# A minibinder for a HypC/HybG/HupF family chaperone

The target was a HypC/HybG/HupF family hydrogenase formation chaperone from the Bacteroidota/Chlorobiota group.

Target sequence: MCLAVPGKIVSINSTDPELKMAKVDFDGMLADVCIQWLPEEVKVGDYILAHVGMALNKLDEEDARLTLESLRQMGELNEGNAAIDDS

Starting binder sequence: SNYRRKVKPSGPNLLILLKPKADPTIDIGAVIFDYGAPIKTVDVLAKDRGRIYEFPMTVTSNDVEEIVDEVYDASMEVVRAQ

Here is the predicted structure of the unmutated complex.
Amino acid sequence: MCLAVPGKIVSINSTDPELKMAKVDFDGMLADVCIQWLPEEVKVGDYILAHVGMALNKLDEEDARLTLESLRQMGELNEGNAAIDDS
Amino acid sequence: SNYRRKVKPSGPNLLILLKPKADPTIDIGAVIFDYGAPIKTVDVLAKDRGRIYEFPMTVTSNDVEEIVDEVYDASMEVVRAQ
Repeated sequence: MCLAVPGKIVSINSTDPELKMAKVDFDGMLADVCIQWLPEEVKVGDYILAHVGMALNKLDEEDARLTLESLRQMGELNEGNAAIDDS
Repeated sequence: SNYRRKVKPSGPNLLILLKPKADPTIDIGAVIFDYGAPIKTVDVLAKDRGRIYEFPMTVTSNDVEEIVDEVYDASMEVVRAQ
């Protein structure tokens, strides 16, 4: 099972119009992601959701923020077993 | 061949895009993890008219042409079973 984390586009390579690629930052981890299937143009700084190395959705900033906040809250719940303040 | 293809290495992995010639509503994307290994895991996404089908598969060939054909055949079987 793979949790979908929003990634931020760092660079775009559109030199091949049939294989558009981007480097995407997923919480500090850079990965190559194919952006060919996105329904609209994207730019550096945009957020996307990727699955199987393919960008499936562009997220606006609000959706990315809400998703990241939800993931942070899930991480805090999971870290409760190892959290310092669980004394 | 029955499809157009693009293949791009990405570190130890291989990204594959396939476009069936006779089925213009279908797009196939796959990632082969660690394609230098003798047994390779592949994650496949097939898209047809907005619907997305995801499935894993395993390939053992070291010939990219055979791998791409296997991915294509499996993907078309999945899409057509719907």

All structures and changes in binding described here were predicted by computation, and none was measured.

## Around target residues D32, V52 and W37

The first trial made the replacement S10E in strand 1 of the binder, where serine only grazed target D32. Predicted affinity was essentially unchanged, and the starting design was retained. The glutamate lay near the like charge of D32, so any benefit of its longer reach may have been offset by repulsion.

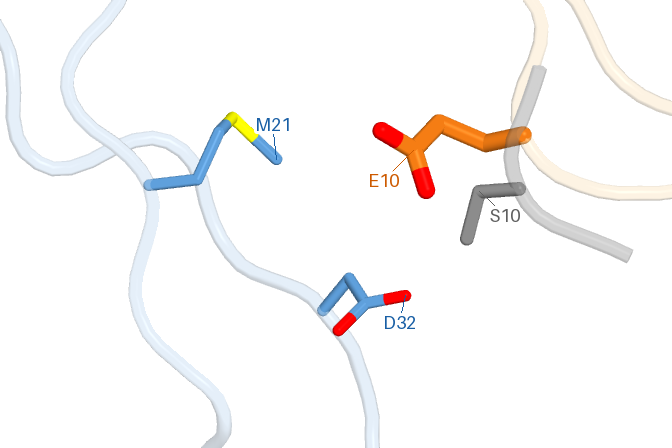
S10E beside target M21 and D32, with the old side chain in gray, the new one in orange and target residues in blue. These views use one predicted model apiece and draw its polar contacts as dashes; the text follows the consensus of the predictions, so the two can differ.

Trial 2 combined V31L in strand 3 with L45F in strand 4. Binder V31 had rested against target V52, and L45 against target W37, H51, V52, M54 and L56. The pair was computed to be unfavorable and was dropped. No reliable binding pose emerged. The larger side chains may have crowded this mostly hydrophobic patch, but their effects could not be separated.

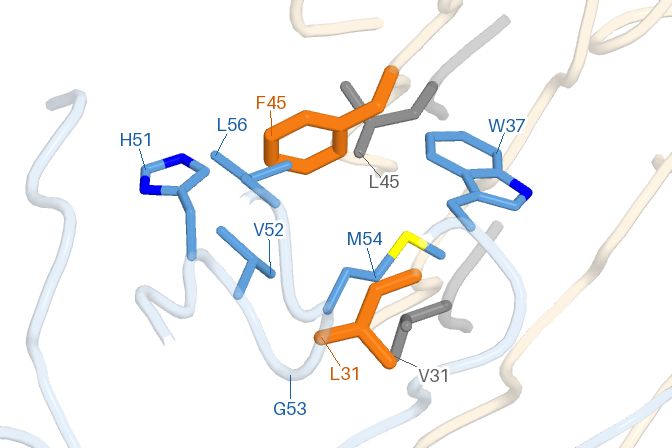
V31L and L45F with target W37, H51, V52, G53, M54 and L56.

Trial 3 introduced G29A in strand 3, where glycine had made scant contact with target W37. Predicted affinity rose sharply, and this variant became the best design so far. The added methyl group lay against target W37 and M54, probably filling a hydrophobic gap. Alanine may also have steadied the strand, since it allows less backbone freedom than glycine.

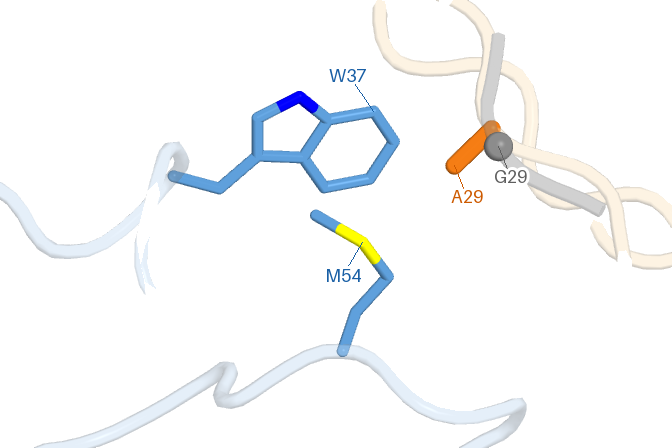
G29A with target W37 and M54.

In trial 4, K47R replaced a strand 4 lysine that leaned on target W37. The replacement was predicted to be tolerated, without clear gain, and lysine stayed. Arginine preserved the contact and added a hydrogen bond to the backbone of W37. Such a bond competes with water, which may explain why it brought so little.

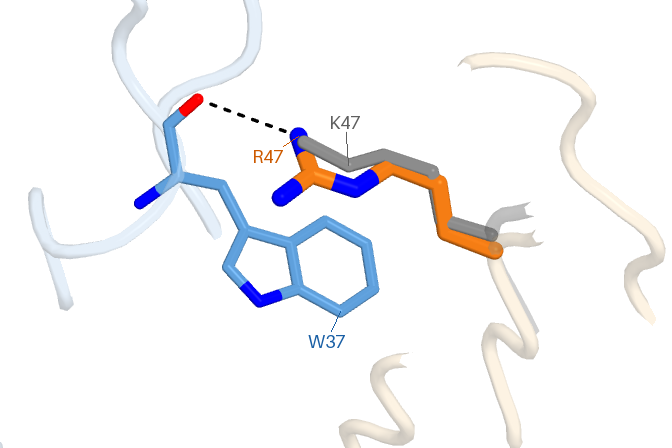
K47R with target W37.

## The target's acidic loop and the surface around W37 and H51

Trial 5 tested K6V in strand 1. The lysine had formed a salt bridge with target D16 and lain along target E18 and L19. The modelled interface deteriorated severely. Valine reached only L19, suggesting that this acidic loop called for both length and positive charge.

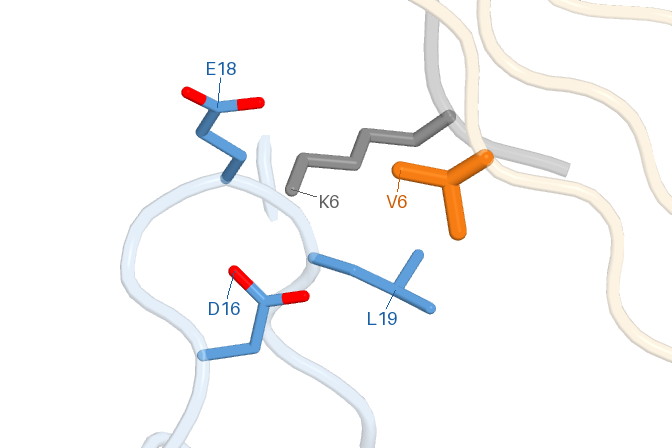
K6V with target D16, E18 and L19.

Trial 6 applied A29Q to the binder alanine that touched target W37 and M54. Predicted affinity fell steeply, and the variant could not be placed on the target with confidence. One plausible cause was the cost of burying a polar amide against these side chains without hydrogen-bonding partners.

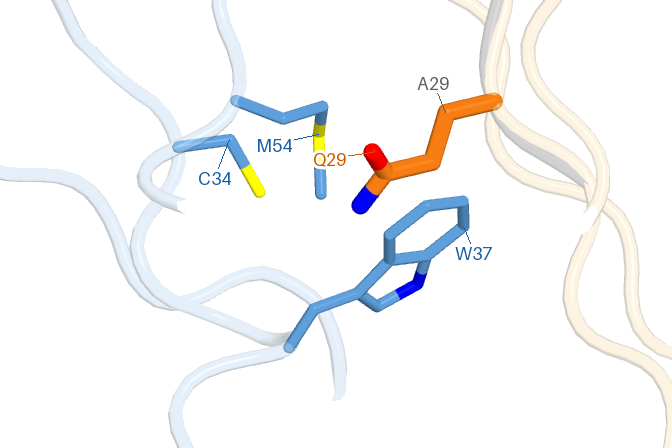
A29Q, overlaid on the earlier design's pose, with target C34, W37 and M54.

Trial 7 paired K6R, at the salt bridge to target D16, with E54Y in strand 5, where the binder's glutamate both touched and hydrogen-bonded to target H51. Together they were expected to reduce affinity. Arginine formed salt bridges with target D16 and E18, while tyrosine contacted target H51 and V52 without the hydrogen bond. Losing that bond may have outweighed the extra salt bridge, although neither replacement was tested alone.

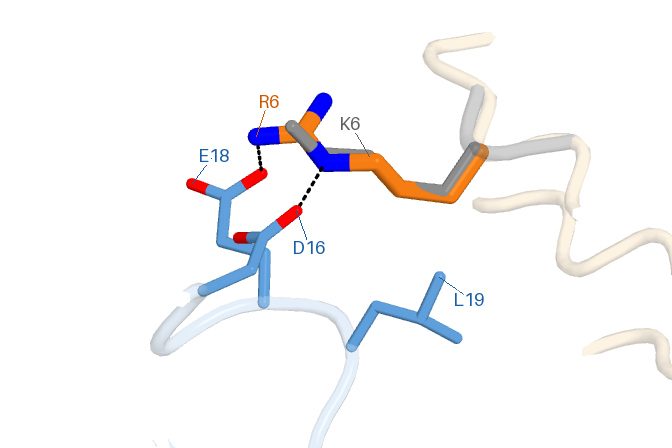
K6R with target D16, E18 and L19.

Trial 8 made two acidic binder residues hydrophobic through D43V and E54M. D43, in strand 4, had touched target V52, and E54 had bonded to target H51. The combination was predicted to be damaging. Both new side chains kept their neighbors, but the hydrogen bond disappeared and binder L45 lost contact with target V52. Either loss could have contributed.

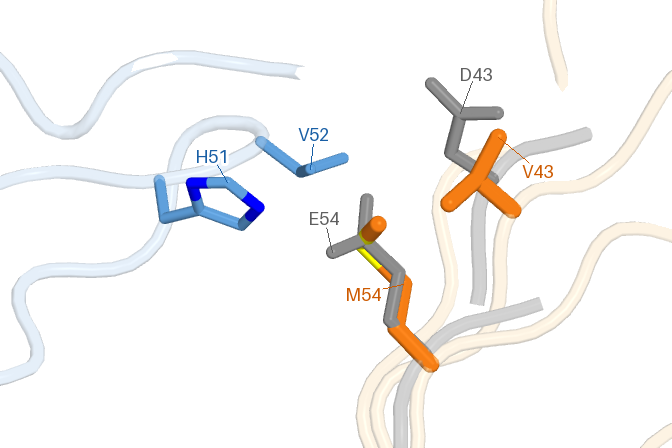
D43V and E54M with target H51 and V52.

In trial 9, E54D shortened the binder's partner for target H51 by one methylene group while preserving its charge. Predicted affinity fell. Aspartate still made the hydrogen bond but no longer nestled against the histidine. Glutamate therefore seemed to suit this site by supplying both polar bonding and close packing.

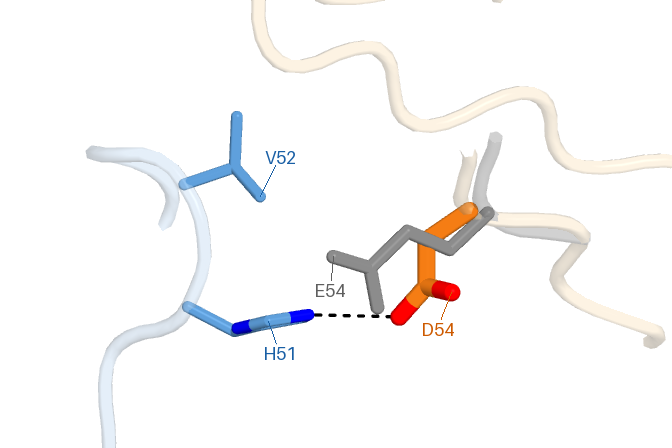
E54D with target H51 and V52.

Trial 10 placed an aromatic ring at the binder's contact with target W37 and M54, through A29Y. The modelled interface was about as good as before, and alanine was retained. Tyrosine touched target W37, V52, G53 and M54 and hydrogen-bonded to the backbone of V52. Binder K6 also gained packing against target D16, but binder L17 lost target C34 and M54. A large residue could thus be accommodated, with gains and losses that apparently cancelled.

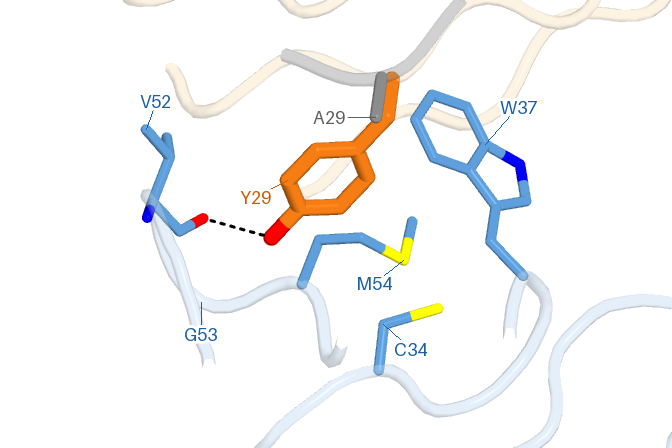
A29Y with target C34, W37, V52, G53 and M54.

## Binder strands 1 to 3 and the surface opposite

Trial 11 introduced K8W in strand 1 of the best design so far, still the G29A variant. The lysine had lain across target L19 and M21. The replacement was computed to be unfavorable. Tryptophan merely brushed target G53, while binder L17 lost target L19, C34 and Q36 and gained W37. The bulky ring probably shifted the binder on the target.

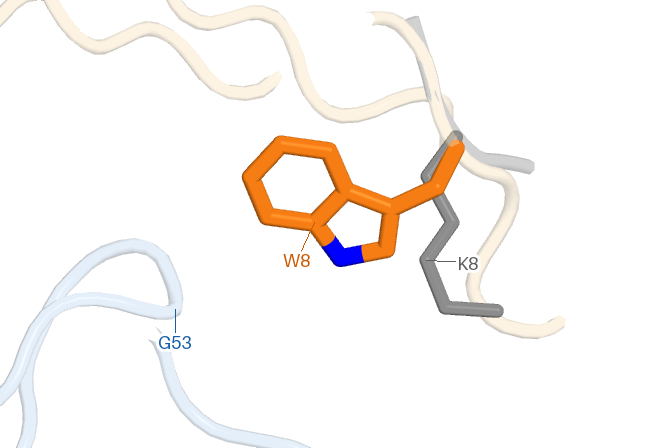
K8W with target G53, the earlier binder overlaid on the new pose.

Trial 12 made the replacement L17M in strand 2, where leucine sat among target L19, C34, Q36 and M54. A large fall in predicted affinity followed. Methionine kept most of these partners but exchanged L19 for W37. That modest change did not readily explain the size of the effect; perhaps the branched, less flexible leucine fitted more snugly.

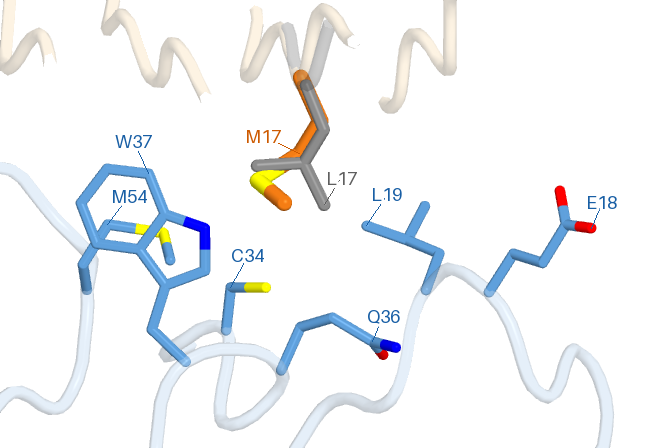
L17M with target E18, L19, C34, Q36, W37 and M54.

Trial 13 combined K6R, at the target's acidic loop, with A29I, facing target W37 and M54. The pair was predicted to be severely damaging, and no trustworthy pose was obtained. Isoleucine branches close to the backbone and may have clashed where tyrosine did not, but a contribution from arginine could not be excluded.

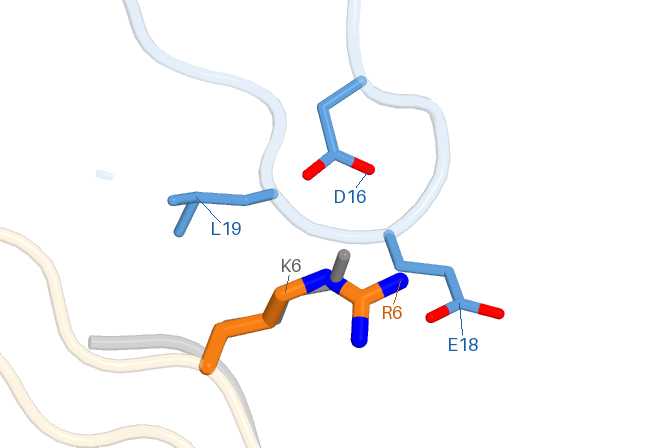
K6R, overlaid on the earlier design's pose, with target D16, E18 and L19.

Trial 14 tested S10M at the binder serine that scarcely reached target D32. The modelled interface improved, and methionine joined A29 in the best design so far. It settled against D32, although binder K8 lost contact with target M21. A long, neutral side chain probably added contact without the repulsion that glutamate faced.

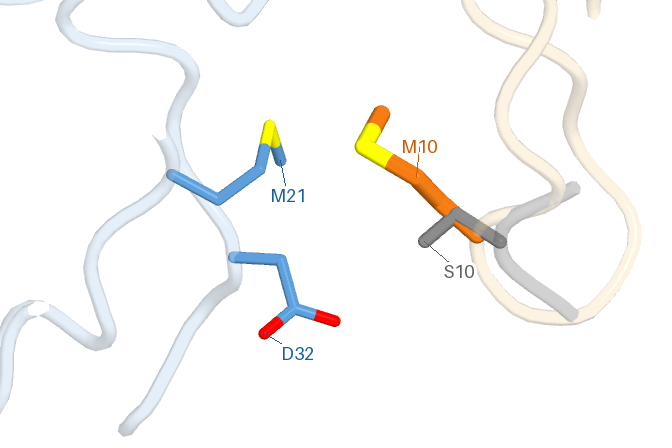
S10M with target M21 and D32.

Trial 15 changed neighbors in strand 3 with I28L and A29M. Binder I28 had only skimmed target W37, whereas A29 met both W37 and target M54. The pair was expected to reduce affinity greatly. Their own contacts looked much the same, and binder K8 regained target M21, but binder L17 lost target M54 and binder I52 lost target L56. Methionine may have wedged the surfaces apart, though I28L could also have mattered.

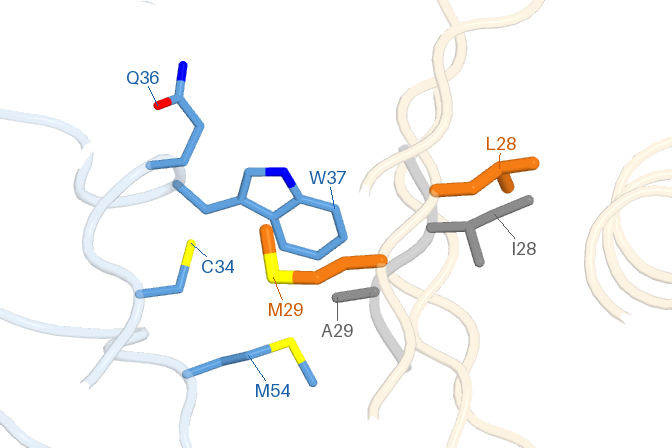
I28L and A29M with target C34, Q36, W37 and M54.

Trial 16 joined K8A to V68G. Binder K8 had touched target L19, while V68, in the binder's helix, had no persistent target contact. The combination was predicted to be advantageous, and both were carried forward. Alanine contacted target L19 and M21, and G68 still had no steady partner. Binder K6 gained a salt bridge to target E18, M10 reached target G53, and G11 made a backbone hydrogen bond to target D32. The smaller residue 8 plausibly let strand 1 approach more closely, but its effect was not isolated from that of V68G.

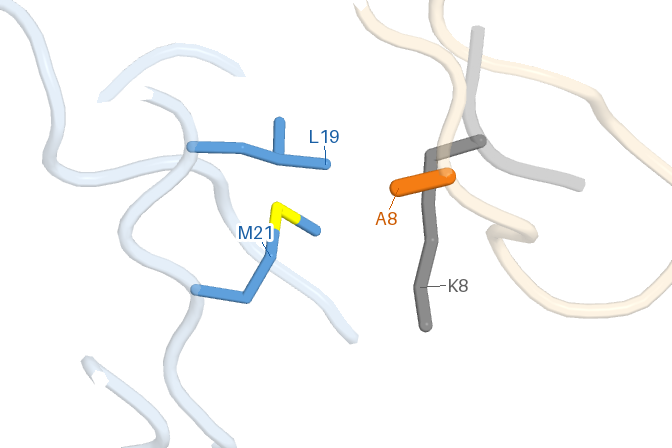
K8A with target L19 and M21.

In trial 17, A8L enlarged the binder alanine facing target L19 and M21. The modelled interface deteriorated sharply. Leucine touched only M21, the G11 hydrogen bond vanished, and binder M10 and L17 lost target G53 and C34, respectively. This supported the inference that a small residue 8 helped strand 1 lie close to the target.

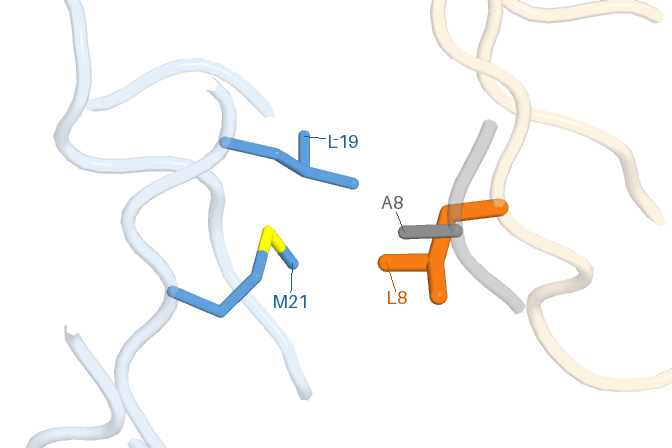
A8L with target L19 and M21.

## The interface as a whole

The best design overall came from trial 16. It carried K8A, S10M, G29A and V68G, had a confidently modelled interface, and was predicted to bind far better than the starting design.

Final binder sequence: SNYRRKVAPMGPNLLILLKPKADPTIDIAAVIFDYGAPIKTVDVLAKDRGRIYEFPMTVTSNDVEEIGDEVYDASMEVVRAQ

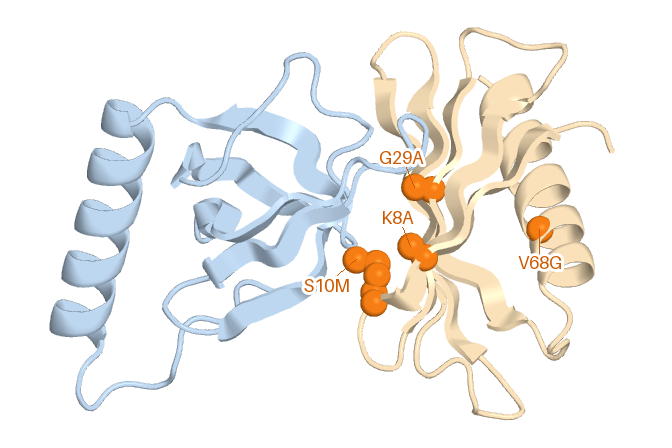
The whole final complex, with the target in pale blue, the binder in pale orange and side chains that differ from the start as orange spheres.

The predictions favored a closely fitted hydrophobic center. Binder A29 met target W37 and M54, L17 spanned target L19, C34, Q36 and M54, and V31 and L45 covered target V52. Along strand 1, they favored a long, positive side chain at position 6 for target D16 and E18, a small one at position 8, and neutral methionine at position 10 beside target D32. At binder position 54, glutamate offered target H51 both a hydrogen bond and packing.

The predictions disfavored valine at binder position 6, bulky residues at 8, methionine at 17, glutamine at 29, a shorter acid at 54, and joint enlargement of 31 and 45. Isoleucine and methionine at 29 also fared poorly, though only tested in pairs, whereas tyrosine was tolerated. Added bulk or extra polar bonds alone did not ensure higher predicted affinity, which appeared to depend on how well each side chain let its neighbors fit.